Scientist: The target is an AraC family transcriptional regulator from Escherichia coli, possibly a single domain of it: MLQRMTINAILKYIEDNIESVRVDINKLVRYSGYSRRYLQLLFKKHMGKTLGEYIQLRRVTRAAVLLRLTKLSINSVSERLLYDSQQTFTREFKKHTGYTPLQYRKMVYGFFSKNNRL

The starting nanobody, numbered sequentially along its chain: EVQLVESGGGLVQPGGSLRLSCAASGRSISSYDMGWFRQAPGQEREFVALILRKGFFKDYSDSAKGRFTISRDNAKNTVYLQMNSLKPEDTGVYFCAAFRNVNARDRYWGQGTQVTVSS

The predicted pose of the binder on its target:
């Protein structure tokens, strides 16, 4: 591998690890080959968000997929995505989506209910 | 209250691209969560993509992720679905939907636009 990761390699690393381990910014900085400051600037330039904000957005996005595709409890979704607590999960989910996880699931189930009928 | 009209469908070869538009009237889409759904012949309507009114949060089906991009332009009161790397399995009627709240009764649908992917 080259001395420094591309932005796409960083995005792939985040996506590949978002469910299996807690994505660690310090580890990502070491793997990227950039300083922490430069990595944040590079990421902000290309993605319009800080690295931390992006990681949380991806975790919430994965949670939304689970809420839509499964009947897992809100707590089980939180645990699968390695949130410290259901309360933390609910706060972060609402911060990024405007809905609690339960509200989002109800909205999505409403879509499926109406989608099968015209 | 809100009316939705889809356009941009058509016949395309596998690997091709299409951009669907959903023009809204009656109300501003800035107050709505917006989505795209599709229905293939003999199948139930299925979720494709969603974009929430708050921030730029987006959600995609597994089949759409990485190939399709939902976006909105509140100034033009229009929602888009950019579809790349199209496959025959993407064939169907594509519907735009708008939600104002979590109540399923407050959903609005367009009439659909046909997308056909064949060689």
């Amino acid at each position: 591998m080259l001395q420094r990761m591309t932005i796409n390699a960083i995005l792939k690393y985040i996506e590949d690890n978002i469910e299996s381990v807690r994505v660690d910014i310090n580890k990502l900085v070491r793997y990227s080959g950039y300083s922490r400051r430069y990595l944040q600037l590079l990421f902000k330039k290309h993605m319009g968000k800080t690295l931390g904000e992006y990681i949380q957005l991806r975790r919430v996005t994965r949670a939304a997929v689970l809420l839509r595709l499964t009947k897992l409890s809100i707590n089980s979704v939180s645990e699968r995505l390695l949130y410290d607590s259901q309360q933390t999960f609910t706060r972060e989910f609402k911060k990024h989506t405007g809905y609690t996880p339960l509200q989002y699931r109800k909205m999505v189930y409403g879509f499926f209910s109406k989608n099968n009928r015209l | 209250e809100v009316q939705l009209v889809e356009s941009g469908g058509g016949l395309v070869q596998p690997g091709g691209s299409l951009r669907l538009s959903c023009a809204a009237s009656g109300r501003s889409i800035s107050s709505y969560d917006m989505g795209w759904f599709r229905q293939a012949p003999g199948q139930e309507r299925e979720f494709v993509a969603l974009i929430l009114r708050k921030g730029f949060f987006k959600d995609y089906s597994d089949s759409a992720k990485g190939r399709f991009t939902i976006s909105r332009d509140n100034a033009k009161n229009t929602v888009y679905l950019q579809m790349n790397s199209l496959k025959p399995e993407d064939t169907g009627v594509y519907f735009c939907a708008a939600f104002r709240n979590v109540n399923a009764r407050d959903r609005y649908w367009g009439q659909g636009t046909q997308v056909t992917v064949s060689s």

All the structures and binding outcomes here come from computation, and none is measured.

What does N101G/R105E do? Both positions lie in the binder's CDR3, and neither original residue keeps steady contact with the target.

Colleague: The predicted effect is positive, so this variant becomes the reference. G101 makes a backbone hydrogen bond to target Y99, while E105 has no lasting contact. Glycine's flexibility may let the loop approach the tyrosine, but neither replacement is tested alone, so the credit cannot be assigned.

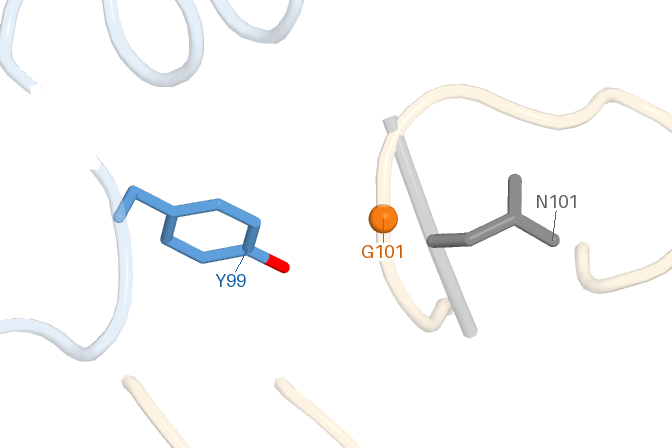
N101G beside target Y99, with the old side chain gray, the new one orange and target residues blue, as in all the close-ups. Only one of the repeated predictions is pictured each time, with dashes for its possible hydrogen bonds; the discussion ignores those that don't recur across predictions.

Scientist: In CDR1, binder D33 hydrogen-bonds to that same tyrosine and rests against it. How does D33S fare?

Colleague: The modelled interaction gets much weaker, and the reference stands. The variant has no reliable placement on the target. Serine is shorter and uncharged, so it may be unable to replace the carboxylate as a partner for the tyrosine.

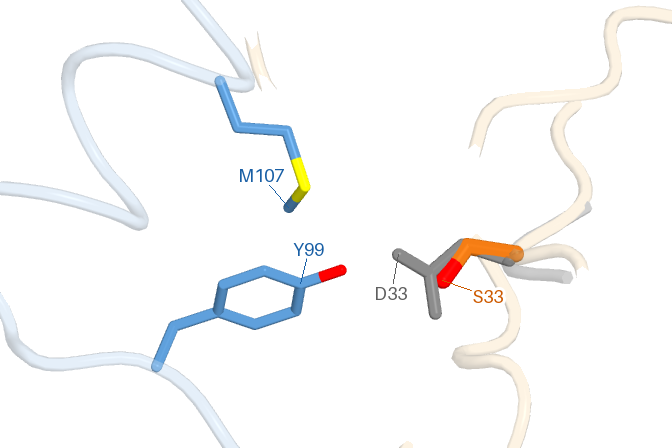
D33S with target Y99 and M107.

Scientist: What about L52F/R100G? L52 in CDR2 lies against target T97 and Y99, while R100 in CDR3 only grazes target Y99.

Colleague: It underperforms badly in silico and is dropped. With no trustworthy arrangement to inspect, I can only suggest causes: phenylalanine might crowd the leucine's space, or glycine might loosen CDR3 too much.

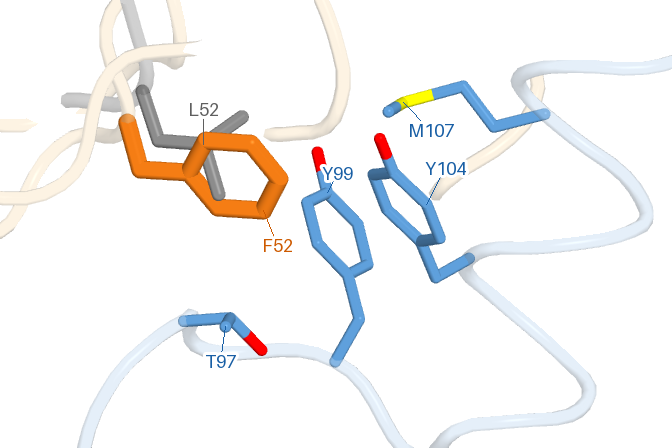
L52F with target T97, Y99, Y104 and M107.

Scientist: Binder F57, in CDR2, sits against target V60, T61, A64, T97 and Y104. What happens with F57W?

Colleague: The predicted effect is negative, so phenylalanine stays. Where the variant would sit is uncertain. This largely nonpolar, mostly helical patch may lack room for the larger indole ring.

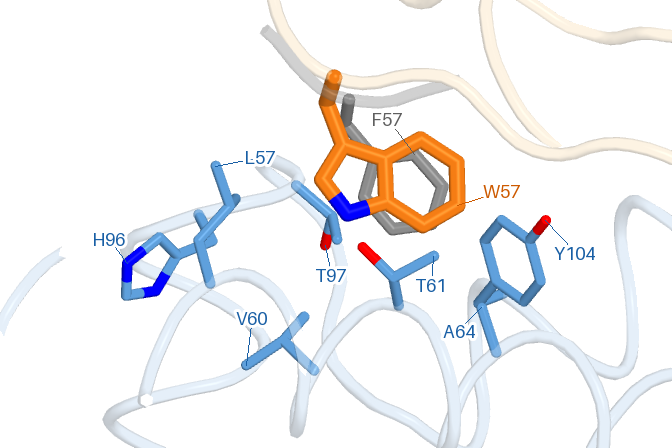
F57W with target L57, V60, T61, A64, H96, T97 and Y104.

Scientist: And F57Y/V102I? That alters the same ring, along with CDR3's V102, which touches target K106 and M107.

Colleague: This pair leaves the modelled interaction far weaker and is not kept. No dependable complex emerges. Burying tyrosine's hydroxyl without a partner could be costly, though this variant alone cannot separate that from the added bulk at binder position 102.

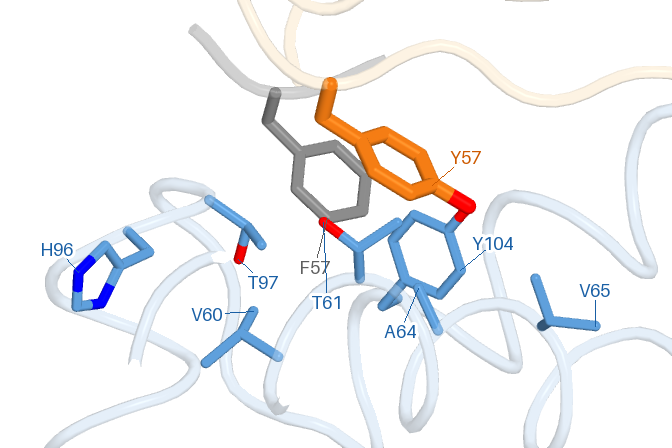
F57Y with target V60, T61, A64, V65, H96, T97 and Y104.

Scientist: How about L50G/F57L? L50 in CDR2 contacts target Y104 and F112, next to the patch that binder F57 covers.

Colleague: The predicted effect is strongly negative, and the reference is unchanged. The binder's position becomes unclear. Both replacements remove nonpolar surface, and glycine could also unsettle the strand, but either change might be responsible.

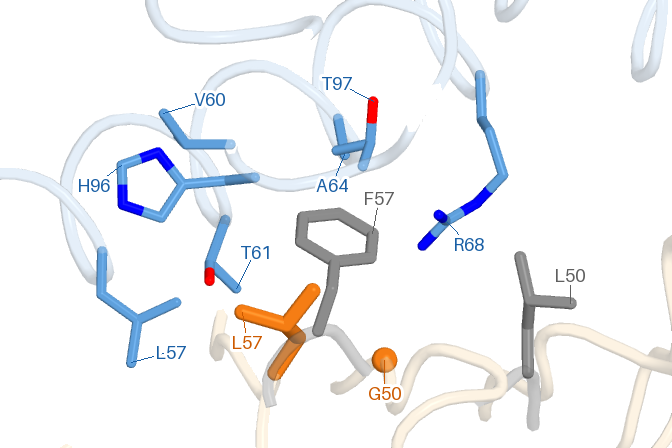
L50G/F57L with target L57, V60, T61, A64, R68, H96 and T97.

Scientist: Back at binder D33, with its hydrogen bond and packing against target Y99, what does D33T give?

Colleague: It underperforms the reference in silico, though less severely than serine, and aspartate stays. Again there is no convincing fit to examine. Both results suggest that a small hydroxyl side chain is a poor substitute for this carboxylate.

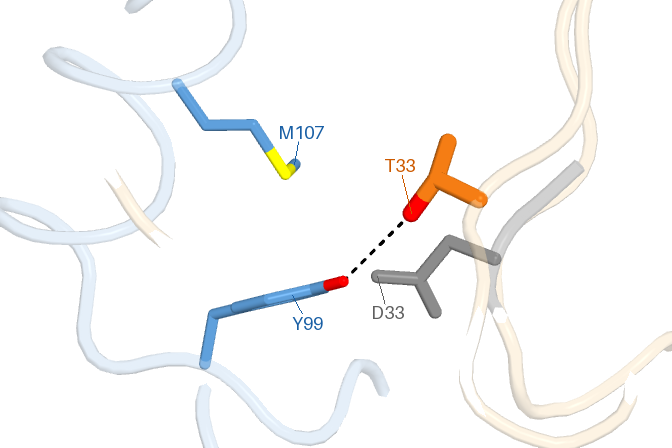
D33T with target Y99 and M107.

Scientist: What of F57W/V102L, changing the ring over the target's V60 patch and the valine against target K106 and M107?

Colleague: The modelled interaction gets much weaker, so both are discarded. The contacts cannot be read with confidence. Since the loss exceeds that of F57W alone, leucine probably adds a penalty, perhaps because it branches farther from the backbone than valine.

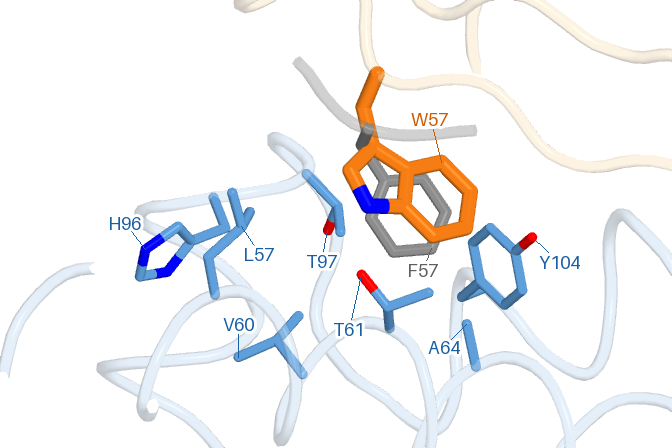
F57W with target L57, V60, T61, A64, H96, T97 and Y104.

Scientist: A104 in the binder's CDR3 makes no consistent contact with the target. What does A104P do?

Colleague: It outperforms the reference in silico and takes its place. Proline makes no consistent contact either, so the contacts don't explain the gain. Its ring restricts the backbone and might hold the loop in a useful shape.

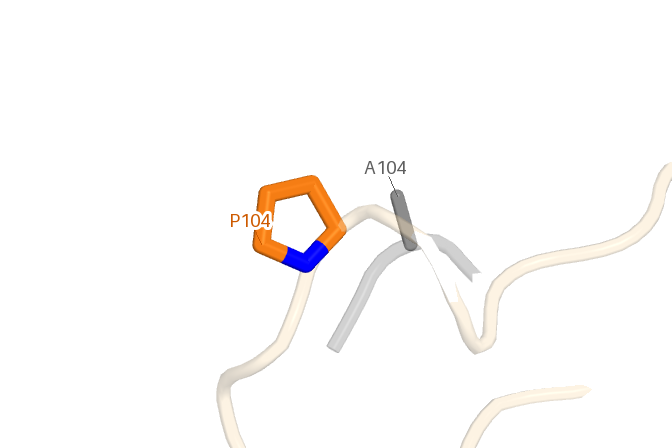
A104P, with no target residue near enough to draw.

Scientist: Binder F99, also in CDR3, leans on target M107 and F111. How does F99W compare?

Colleague: The modelled interaction gets stronger, and W99 joins the reference. It meets the same methionine and phenylalanine, plausibly covering them better with its broader ring. The gain comes even though binder L50 loses contact with target Y104 and binder R53 loses its hydrogen bond to target Y99.

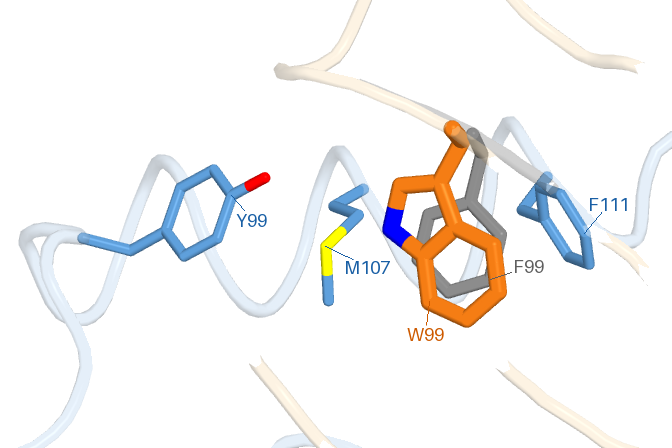
F99W with target Y99, M107 and F111.

Scientist: Binder V102 now touches target Q103, K106 and M107. What about V102I by itself?

Colleague: The predicted effect is about neutral, so valine stays. Isoleucine keeps target K106 and M107 but not Q103. It branches near the backbone as valine does, which may explain the tolerance. This also points toward tyrosine as the problem in F57Y/V102I, although the reference has changed since then.

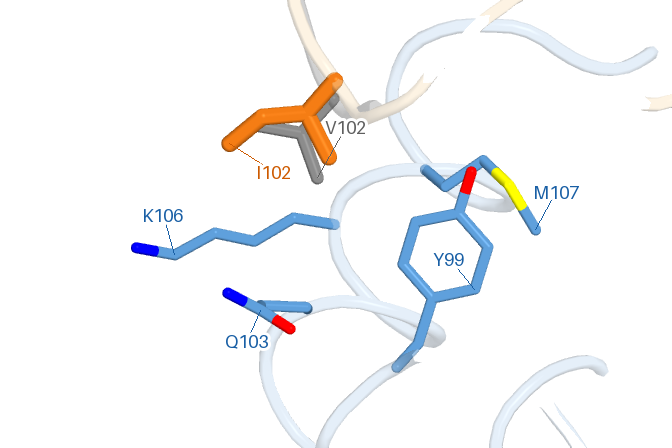
V102I with target Y99, Q103, K106 and M107.

Scientist: And R100Q/V102I, which pairs that replacement with a change to the arginine brushing target Y99?

Colleague: It performs about level with the reference in silico and is not adopted. Q100 also just brushes the tyrosine, while I102 reaches target Q103, K106 and M107. The arginine's charge appears to matter little.

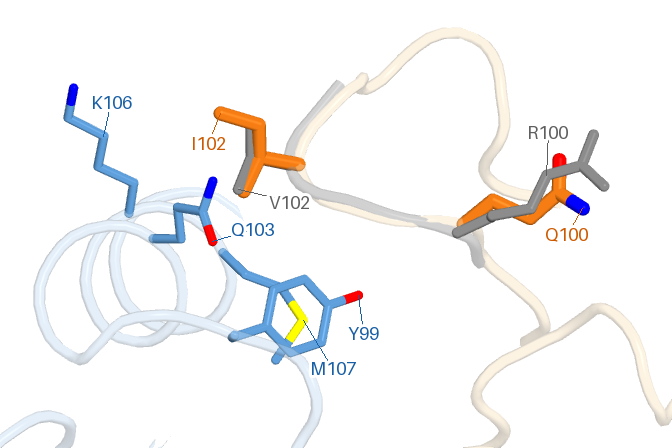
R100Q/V102I with target Y99, Q103, K106 and M107.

Scientist: In the current reference, binder F57 spans target L57, V60, T61, A64 and T97. What comes of F57V?

Colleague: The modelled interaction is roughly unchanged, and the reference keeps phenylalanine. Valine touches only target T61, and the binder shifts. Binder L50 meets target F112, R53 regains its hydrogen bond to target Y99, and K54 hydrogen-bonds to the backbone of target K95. Meanwhile binder L52 leaves target Y99, and K54 leaves target T97 and G98. The new contacts may offset the lost ones, so an aromatic ring seems not to be essential here.

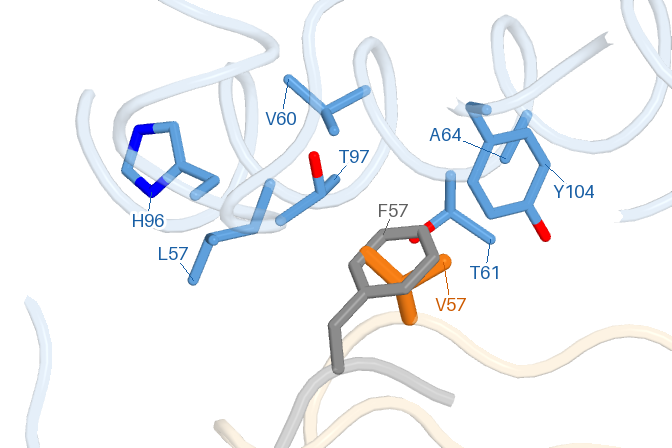
F57V with target L57, V60, T61, A64, H96, T97 and Y104.

Scientist: What about K54D/F57K? K54 in CDR2 rests on target T97 and G98, and binder F57 covers the neighboring patch.

Colleague: It underperforms by a wide margin in silico and is set aside. No binding arrangement can be trusted. Lysine would bring a charge onto a largely nonpolar surface, and aspartate reverses the charge at binder position 54 while shortening the side chain. Either could do the damage.

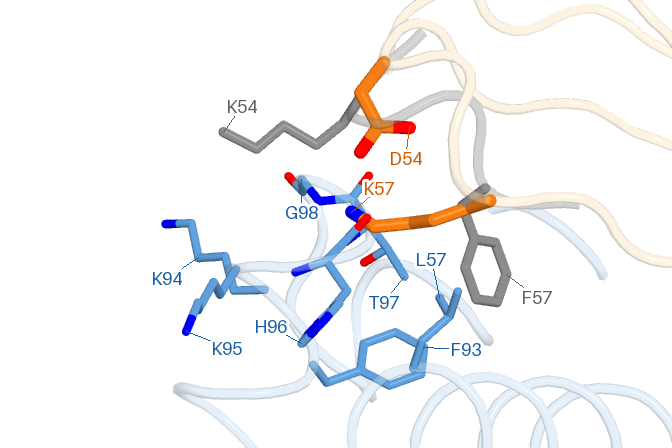
K54D/F57K laid onto the reference pose, with target L57, F93, K94, K95, H96, T97 and G98.

Scientist: Binder A97, at the base of CDR3, has only a glancing contact with target F111. How does A97W do?

Colleague: The predicted effect is sharply negative, so alanine remains. Tryptophan finds no stable contact with the target. Binder L52 also loses target Y99, and binder K54 loses target T97 and G98. The bulky ring may disturb the loop's base and displace the wider binding face.

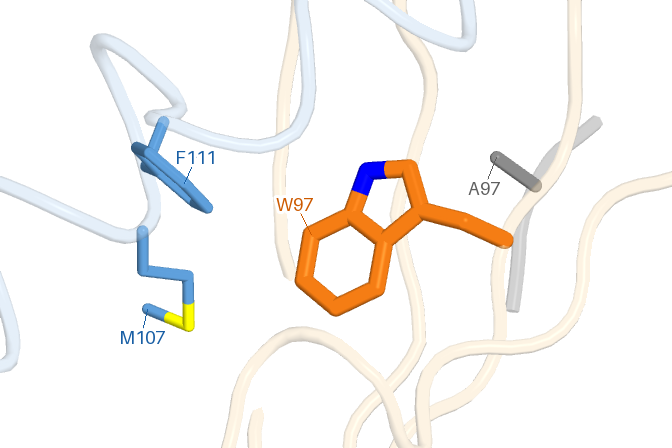
A97W with target M107 and F111.

Scientist: And R100K, where the binder's arginine skims target Y99?

Colleague: The modelled interaction stays about the same, and arginine is retained. Lysine skims the tyrosine too. Elsewhere, binder W109 gains contact with target L118, while binder K65 comes near the like-charged target R62. As with glutamine, the replacement seems tolerated because this side chain contributes little directly.

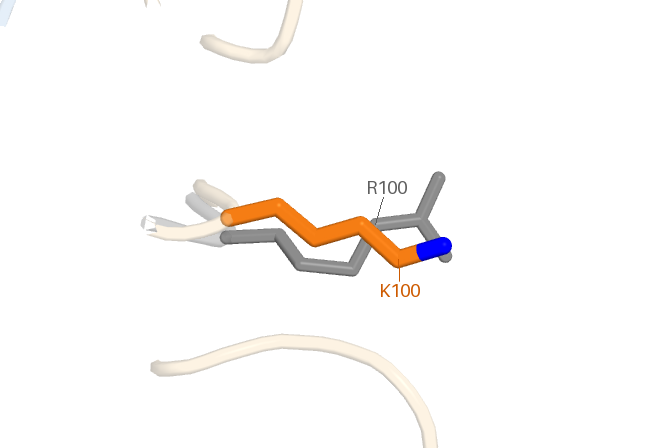
R100K, with no target residue within drawing range.

Scientist: Which design comes out best overall?

Colleague: The one carrying F99W/N101G/A104P/R105E. It far outperforms the starting nanobody in silico, although its predicted interface is only moderately confident.

Its sequence is: EVQLVESGGGLVQPGGSLRLSCAASGRSISSYDMGWFRQAPGQEREFVALILRKGFFKDYSDSAKGRFTISRDNAKNTVYLQMNSLKPEDTGVYFCAAWRGVNPEDRYWGQGTQVTVSS

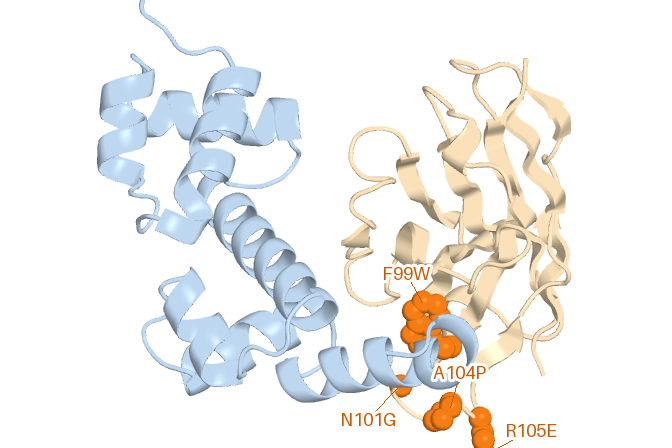
The whole final complex, with the target pale blue, the binder pale orange and the side chains that differ from the start as orange spheres.

Scientist: So what does this target want from a binder?

Colleague: The predictions favor aspartate at binder position 33 to engage target Y99, which also hydrogen-bonds to the backbone of binder G101. They favor a broad aromatic, W99, against target M107 and F111, and valine or isoleucine at binder position 102. Proline at binder position 104 helps without steady contact.

In CDR2, phenylalanine at position 57 suits the patch around target V60, T61 and A64, with valine comparable in a shifted pose, while binder L52 and K54 cover target T97.

Other contacts are present but untested by replacement. Binder D59 forms a salt bridge with target R68 and a hydrogen bond to target Y104, and the backbone of binder Y60 also hydrogen-bonds to that arginine. Binder F37, F47 and W109 cover target F111 and F112, and binder R107 hydrogen-bonds to the backbone of target M107 and G110.

On the binder, the predictions disfavor serine or threonine at 33 and tryptophan at 57 or 97. Tyrosine or lysine at 57, leucine at 102 and glycine at 50 or 100 also call for caution, though the evidence against them comes only from paired replacements.